Mutations in a nanobody designed against an archaeal DUF167 domain-containing protein

The target is a DUF167 domain-containing protein from Archaea: MIYELQVEFHKDFVEINENKIIIGIKSKPIKGEANKEIIKKLAKHFGVSTSLVRIRTGQKSREKIVEIQD

The starting nanobody, numbered sequentially like the target: EVQLVESGGGQVETGGSLRLSCQASGSVSSITTVAWFRQRPGKEREFVATINSRSGRTTYGSSVKGRFTISRDNAKSTVYLQMNSLKPEDTAVYYCYAALGGGESWGQGTQVTVSS

Here is the predicted structure of the unmutated complex.
Amino acid sequence: MIYELQVEFHKDFVEINENKIIIGIKSKPIKGEANKEIIKKLAKHFGVSTSLVRIRTGQKSREKIVEIQD
Amino acid sequence: EVQLVESGGGQVETGGSLRLSCQASGSVSSITTVAWFRQRPGKEREFVATINSRSGRTTYGSSVKGRFTISRDNAKSTVYLQMNSLKPEDTAVYYCYAALGGGESWGQGTQVTVSS
């Protein structure tokens, strides 16, 4: 499934509405750190392995395309 | 490597219908998911619809749900977007997108214009 992901920093939550995900993460806006936290939180929320959560490119900075295979 | 070619765009009156096509070529077996995105004038690119290549499951953006239908023809390596009850707000460039095992691919886009 393809989702549009919006990232908010310095927060801790996951909100999902249809194909839109808004995720609050505590990591700094350092690309490698933020992506690791995003993958972990989404995998936990969807009850899947982290290997089934993939951050795709196609949007800048805080807006991402995510594929979740369940 | 996968190439995507969109077609079926054009101009239509409010309330009309169009069917977009996205034909995939190359390593099409590596496609995990196909989606349509659109970019309205002055707006960021936004999600429209998606179909999972294995399960065939579909999901839609809230602004198009009930009016648009994504479907596929695996024999033709083609994904369709049936757009019904079109509104001026649907005027945009529509892009086909494919997620692959090792990357992603975008089509060139096809213009849809809905006149009042």
């Amino acid at each position: 499934m393809i989702y549009e992901l919006q990232v908010e920093f310095h927060k801790d939550f996951v909100e999902i509405n249809e194909n839109k995900i808004i995720i609050g993460i505590k990591s700094k806006p350092i690309k490698g750190e933020a992506n690791k936290e995003i993958i972990k939180k989404l995998a936990k929320h969807f009850g899947v392995s982290t290997s089934l959560v993939r951050i795709r490119t196609g949007q800048k900075s805080r807006e991402k395309i995510v594929e979740i295979q369940d | 490597e996968v190439q995507l070619v969109e077609s079926g765009g054009g101009q239509v009156e409010t309330g009309g219908s169009l069917r977009l096509s996205c034909q995939a070529s190359g390593s099409v077996s590596s496609i995990t998911t196909v989606a349509w995105f659109r970019q309205r004038p002055g707006k960021e690119r936004e999600f429209v619809a998606t179909i999972n290549s294995r399960s065939g499951r579909t999901t839609y953006g809230s602004s198009v749900k009930g009016r648009f239908t994504i479907s596929r023809d695996n024999a033709k390596s083609t994904v369709y977007l049936q757009m019904n009850s079109l509104k001026p707000e649907d005027t945009a460039v529509y892009y086909c997108y494919a997620a692959l095992g090792g990357g992603e691919s975008w089509g060139q886009g096809t213009q849809v214009t809905v006149s009042s």

All structures and binding effects described here are computed predictions rather than measurements.

The first step, p.Thr50Lys + p.Arg54Ser, is predicted to impair binding relative to the starting design. Binder Thr50, in CDR2, rests against target Ile2, while binder Arg54 has no consistent partner. The variant cannot be placed reliably, perhaps because a long, charged lysine suits that hydrophobic contact poorly. The starting design remains the incumbent.

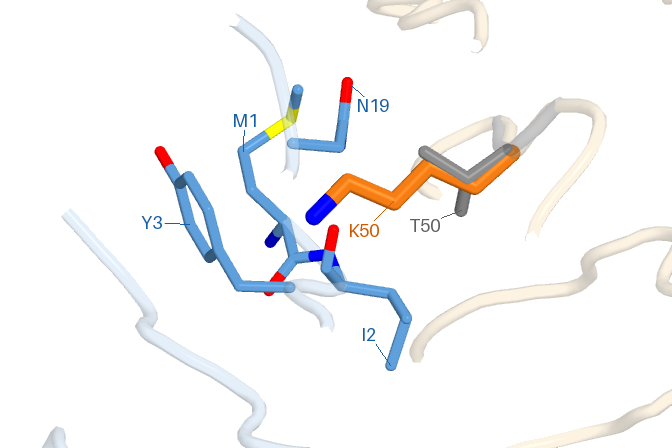
The p.Thr50Lys mutation overlaid on the earlier pose, with the old side chain gray, the new one orange, and target Met1, Ile2, Tyr3 and Asn19 blue. Each close-up shows one of several predicted models, with close polar atoms joined by dashes; a bond that most other predictions lack is treated as absent in the text.

In CDR3, p.Ala99Asn + p.Leu100Trp + p.Gly103Tyr is a predicted loss. The incumbent's Leu100 and Gly103 form backbone hydrogen bonds with target Arg56, which binder Ala99 only grazes. Enlarging all three may distort this loop, though no dependable complex emerges to show it. The mutations are dropped.

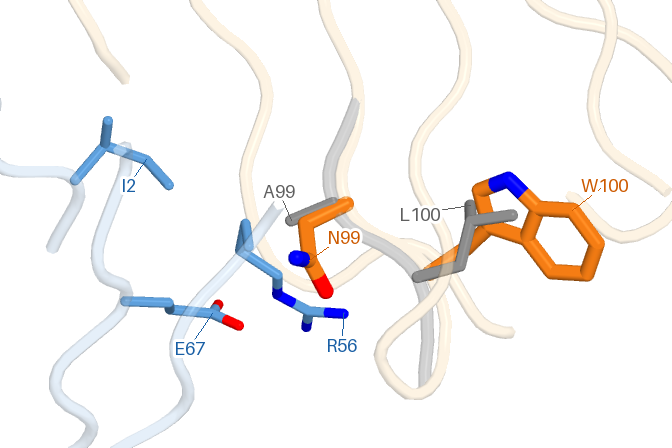
Overlay of p.Ala99Asn and p.Leu100Trp on the earlier pose, near target Ile2, Arg56 and Glu67.

The variant p.Thr50Arg + p.Arg57Lys is expected to be a weaker binder and is set aside. It brings a charge to the contact with target Ile2 and alters the binder residue that forms a salt bridge with target Asp70. Its placement is uncertain, and either change could be responsible.

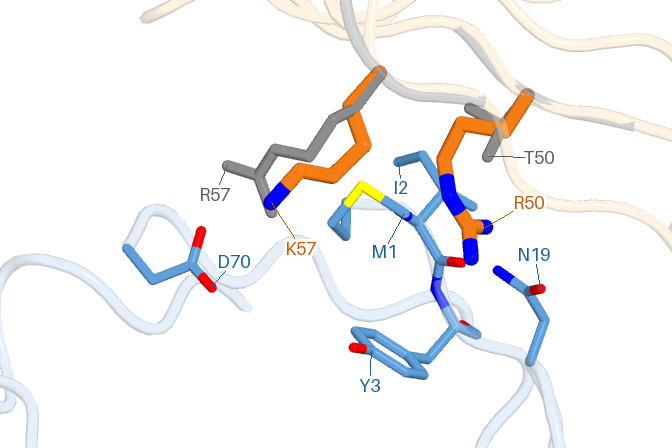
Overlay of p.Thr50Arg and p.Arg57Lys on the earlier pose, near target Ile2 and Asp70.

Next, p.Asn52Val + p.Ala99Trp + p.Glu104His is predicted to be harmful. Binder Asn52 and Ala99 make only glancing contacts, whereas Glu104 hydrogen-bonds to the backbone and side chain of target Thr57. Histidine may forfeit those bonds and tryptophan may crowd the loop, but the new contacts are unresolved. The incumbent stands.

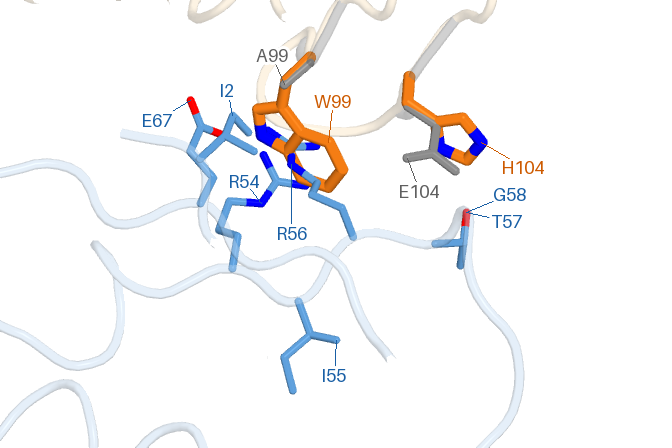
Overlay of p.Ala99Trp and p.Glu104His on the earlier pose, near target Arg56, Thr57 and Glu67.

With p.Thr33Ala + p.Ala99Ser + p.Leu100Tyr, the nanobody is predicted to bind far more tightly and becomes the incumbent. Its Ala33 still meets target Ile2 but gives up threonine's hydrogen bond to target Glu67. Binder Ser99 now bonds to target Glu67 and Arg56, plausibly because a small hydroxyl can both donate and accept, and binder Tyr100 keeps leucine's backbone bond. Elsewhere, binder Ala35 gains contact with target Ile2, while binder Gly101 loses its backbone bond to target Arg54. The three mutations share the credit.

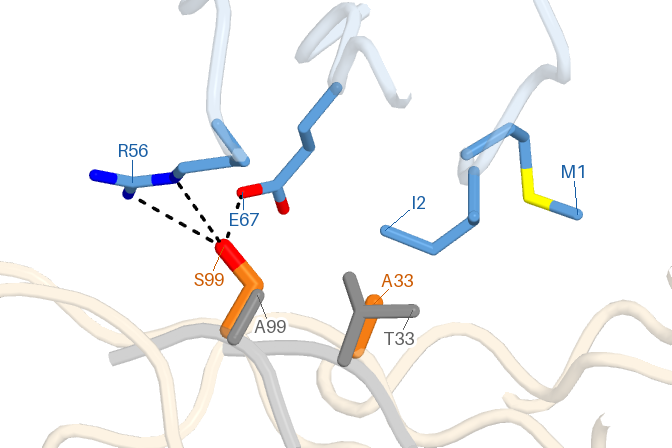
The p.Ala99Ser and p.Thr33Ala mutations beside target Met1, Ile2, Arg56 and Glu67.

The step p.Ala35Gly + p.Tyr97Phe + p.Tyr100Phe is a large predicted loss and is not kept. Binder Ala35 and Tyr97 both lie against target Ile2, and the tyrosine also covers target Ile65. Removing just a methyl and two hydroxyls leaves no trustworthy binding mode, which suggests that fine details of fit matter here.

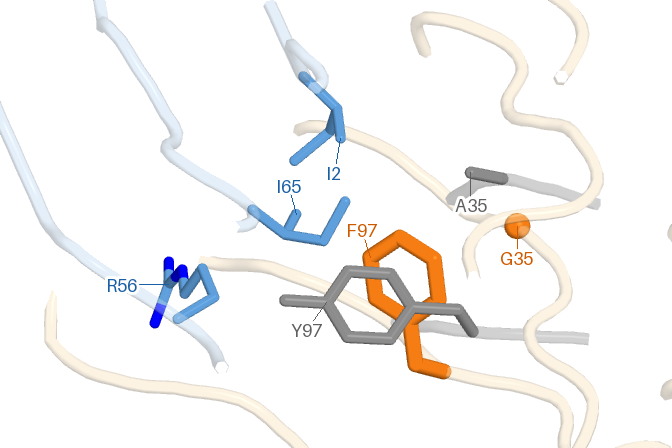
The p.Tyr97Phe and p.Ala35Gly mutations beside target Ile2, Arg56 and Ile65.

Introducing p.Thr50Tyr + p.Ser99Lys + p.Glu104Asp is predicted to impair binding severely, so the incumbent stays. The complex is poorly defined. Lysine probably cannot reproduce serine's bonds next to positively charged target Arg56, tyrosine may crowd target Ile2, and the shorter aspartate may not reach target Thr57.

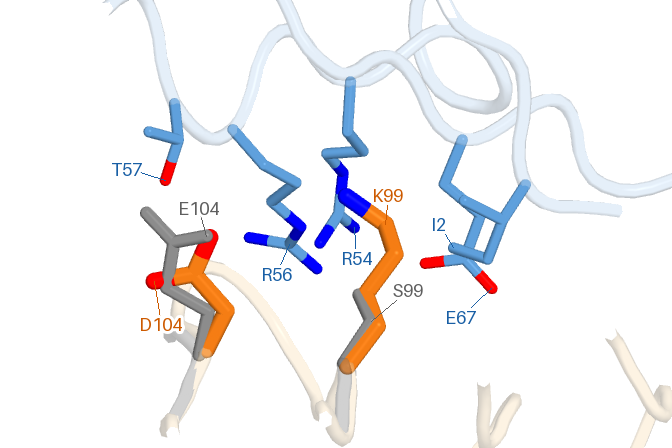
Overlay of p.Ser99Lys and p.Glu104Asp on the earlier pose, near target Arg56, Thr57 and Glu67.

The pair p.Thr59Leu + p.Glu104Gln is predicted to be helpful and is carried forward. Binder Thr59 touches target Met1 and hydrogen-bonds to target Asn19; leucine trades that bond for broader packing across target Met1, Tyr3 and Glu18. Binder Gln104 stays against target Arg56 but loses the bond to target Thr57. Leucine's added nonpolar surface may outweigh the lost bonds, although its effect is not isolated.

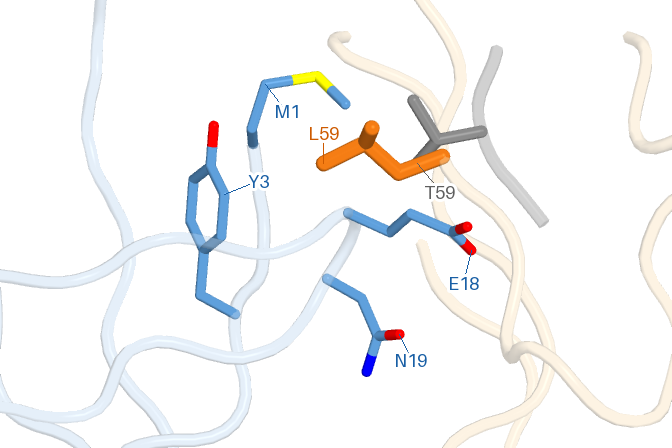
The p.Thr59Leu mutation beside target Met1, Tyr3, Glu18 and Asn19.

A design carrying p.Arg54Lys + p.Tyr97Lys is expected to be a much weaker binder and is discarded. In the incumbent, Arg54 hydrogen-bonds to the backbone of target Asp70, and the Tyr97 ring covers target Ile2 and Ile65. No credible arrangement is found for the variant, possibly because a charge replaces that ring over a hydrophobic patch.

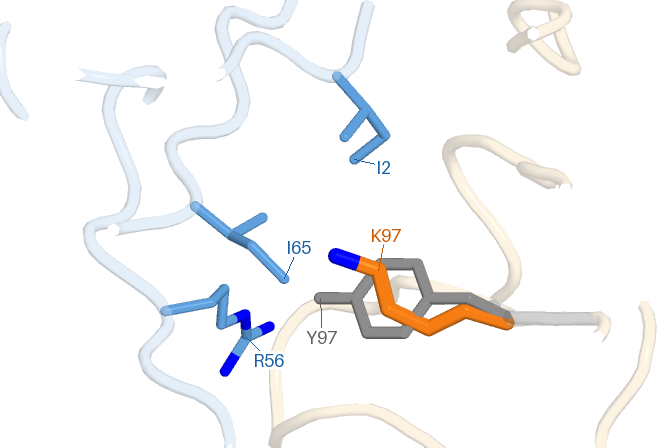
Overlay of p.Tyr97Lys on the earlier pose, near target Ile2, Arg56 and Ile65.

Two reversions, p.Leu59Thr + p.Ser99Ala, are predicted to be very harmful. Threonine only skims target Met1 and Asn19, giving up leucine's wider contact, while alanine touches target Arg56 without serine's hydrogen bonds. Binder Phe47 also loses contact with target Ile2. This supports binder Leu59 and Ser99 as a pair, and both stay.

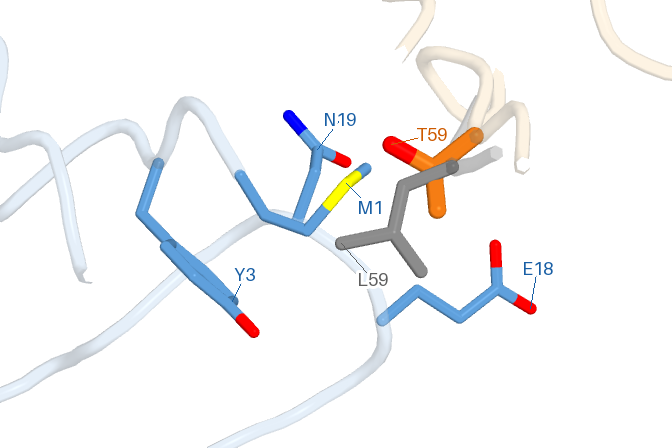
The p.Leu59Thr mutation beside target Met1, Tyr3, Glu18 and Asn19.

With p.Ala35Tyr + p.Thr50Lys, the design is predicted to bind far more weakly and is not adopted. Both mutations put large side chains where small ones meet target Ile2. Crowding is a reasonable inference, though the variant has no settled position on the target.

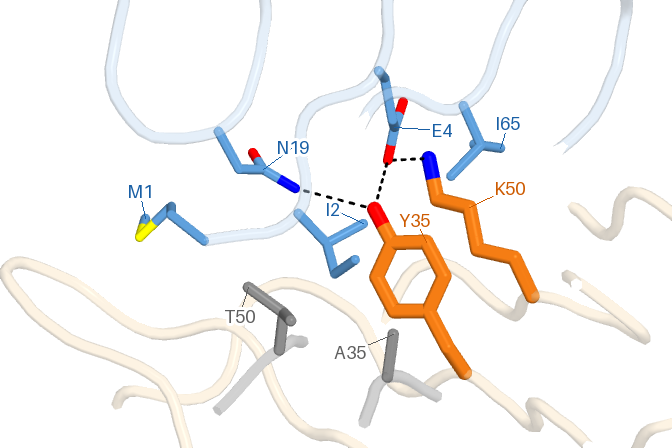
The p.Ala35Tyr and p.Thr50Lys mutations beside target Ile2, Glu4, Asn19 and Ile65.

The step p.Ser99Ala + p.Tyr100Pro + p.Gln104Asn brings a large predicted loss, leaving the incumbent unchanged. Binder Pro100 retains a backbone bond to target Arg56, and binder Asn104 bonds to that arginine's backbone. Alanine again lacks serine's bonds to target Arg56 and Glu67, a likely cost, and proline may also constrain the loop.

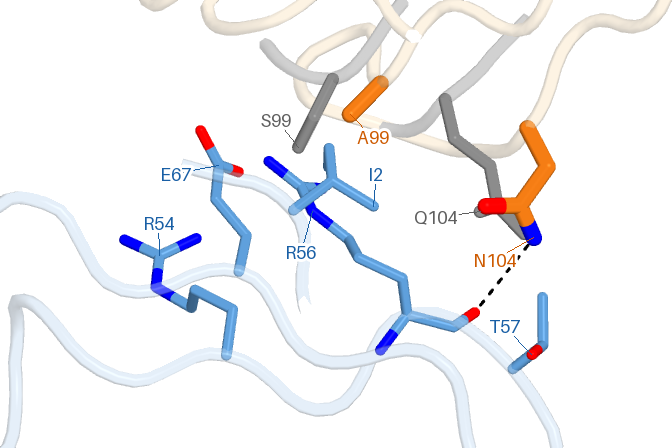
The p.Ser99Ala and p.Gln104Asn mutations beside target Arg56, Thr57 and Glu67.

Next, p.Thr32His + p.Tyr97Ser is predicted to impair binding greatly and is dropped. Binder Thr32 hydrogen-bonds to target Glu67 and touches target Gln69. Histidine may not fit there, and serine is probably too small to cover target Ile2 and Ile65, but the modelled complex is too uncertain to tell.

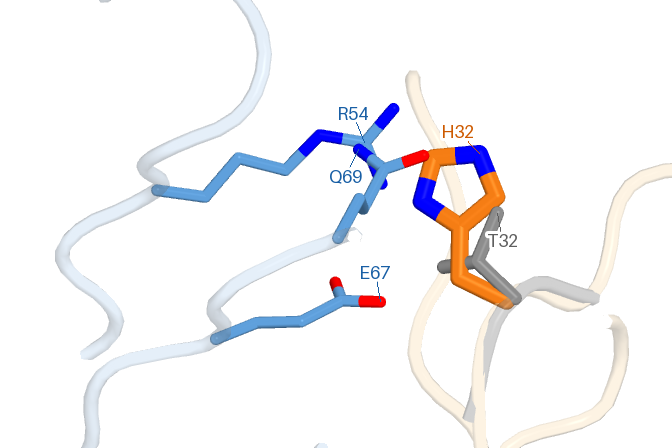
Overlay of p.Thr32His on the earlier pose, near target Arg54, Glu67 and Gln69.

The pair p.Asn52Ser + p.Gln104Glu is a predicted gain and gives a new incumbent. Binder Ser52 keeps the contact with target Met1 and adds a hydrogen bond to target Asp70, which binder Ser55 now also engages. Binder Thr50 gains a bond to the backbone of target Ile2, suggesting that CDR2 sits more snugly. The restored glutamate, a good acceptor, again bonds to target Thr57 and its backbone. Either mutation or both may contribute.

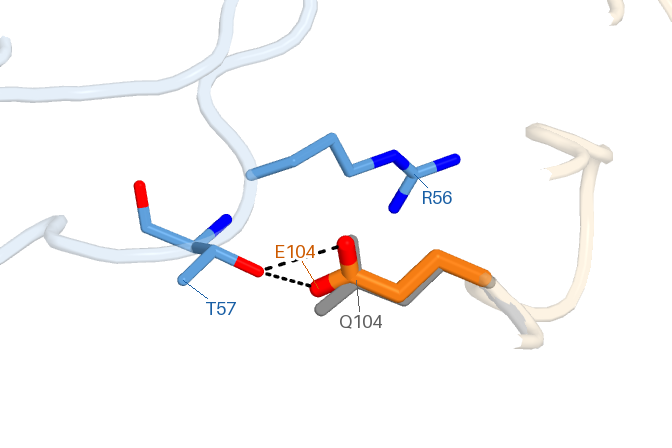
The p.Gln104Glu mutation beside target Arg56 and Thr57.

The variant p.Thr50Ser + p.Ser99Thr + p.Gly103Asp is predicted to bind more weakly and is not retained. Its Ser50 only brushes target Met1 and Ile2, without the backbone bond. Its Thr99 still bonds to target Glu67, but neither that threonine nor the new aspartate bonds to target Arg56. New contacts, including binder Trp106 with target Gly58, apparently do not compensate.

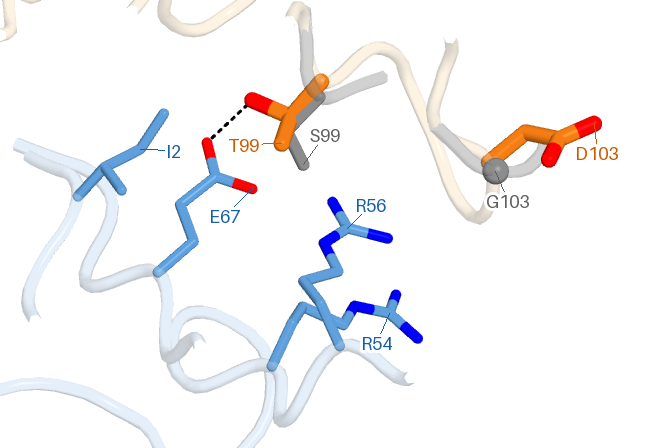
The p.Ser99Thr and p.Gly103Asp mutations beside target Ile2, Arg54, Arg56 and Glu67.

Applying p.Ser55Gln + p.Thr58Leu + p.Tyr97Pro is predicted to be highly harmful, and the incumbent holds. Binder Ser55 bonds to target Asp70, while binder Thr58 hardly reaches the target. No convincing complex results; proline may both disturb the binder's strand and uncover target Ile2 and Ile65.

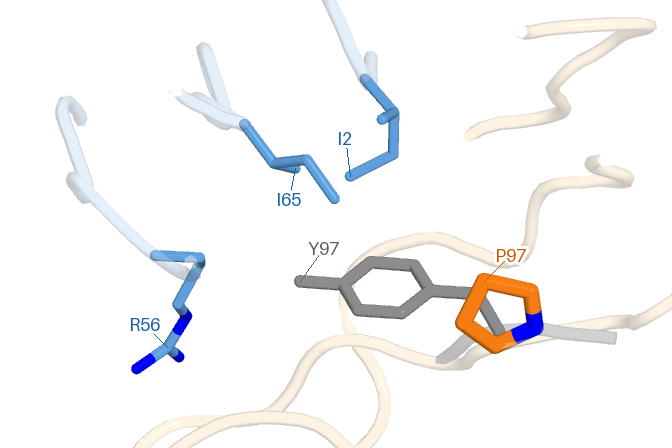
Overlay of p.Tyr97Pro on the earlier pose, near target Ile2, Arg56 and Ile65.

The design with p.Thr50Ser + p.Tyr97Trp is expected to be a far weaker binder and is set aside. Serine still touches target Ile2 but loses the bond to its backbone and the contact with target Met1. Tryptophan covers both target isoleucines and reaches target Arg56, while binder Thr32 and Ala33 lose contacts. The larger ring may displace CDR1, but the contacts do not fully explain so large a loss.

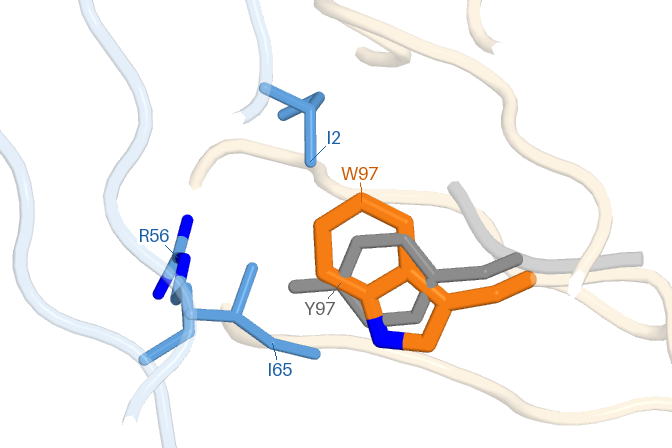
The p.Tyr97Trp mutation beside target Ile2, Arg56 and Ile65.

The best design overall carries p.Thr33Ala + p.Asn52Ser + p.Thr59Leu + p.Ala99Ser + p.Leu100Tyr and is predicted, with a confidently modelled interface, to bind far more tightly than the start: EVQLVESGGGQVETGGSLRLSCQASGSVSSITAVAWFRQRPGKEREFVATISSRSGRTLYGSSVKGRFTISRDNAKSTVYLQMNSLKPEDTAVYYCYASYGGGESWGQGTQVTVSS

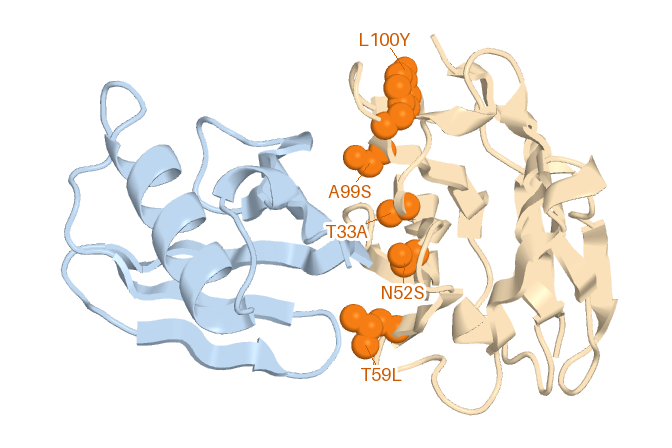
The final complex, with the target pale blue, the binder pale orange, and side chains that differ from the start as orange spheres.

The predictions favor a binder that closely covers the target's hydrophobic Ile2 and Ile65. Binder Phe37, Phe47, Tyr97 and Trp106 supply aromatic surface, and the compact Ala33, Ala35 and Thr50 fill in around them. Leucine at binder position 59 extends the packing to target Met1 and Tyr3.

Around that patch, they favor well-placed hydrogen bonds: binder Ser99 between target Arg56 and Glu67, binder Thr32 at the same glutamate, and the backbone of binder Tyr100 and Gly103 at the same arginine. Binder Ser52, Ser55 and Arg57 engage target Asp70. Glutamate at binder position 104 reaches target Thr57, though glutamine also appears in a predicted gain.

They argue against bulky or positively charged side chains at binder positions 35, 50 and 99, trimming binder Thr50 to serine, and replacing binder Ser99. Every replacement tried for binder Tyr97, even an aromatic one, accompanies a large predicted loss. Because each step combines mutations, these preferences are inferred from patterns rather than isolated effects.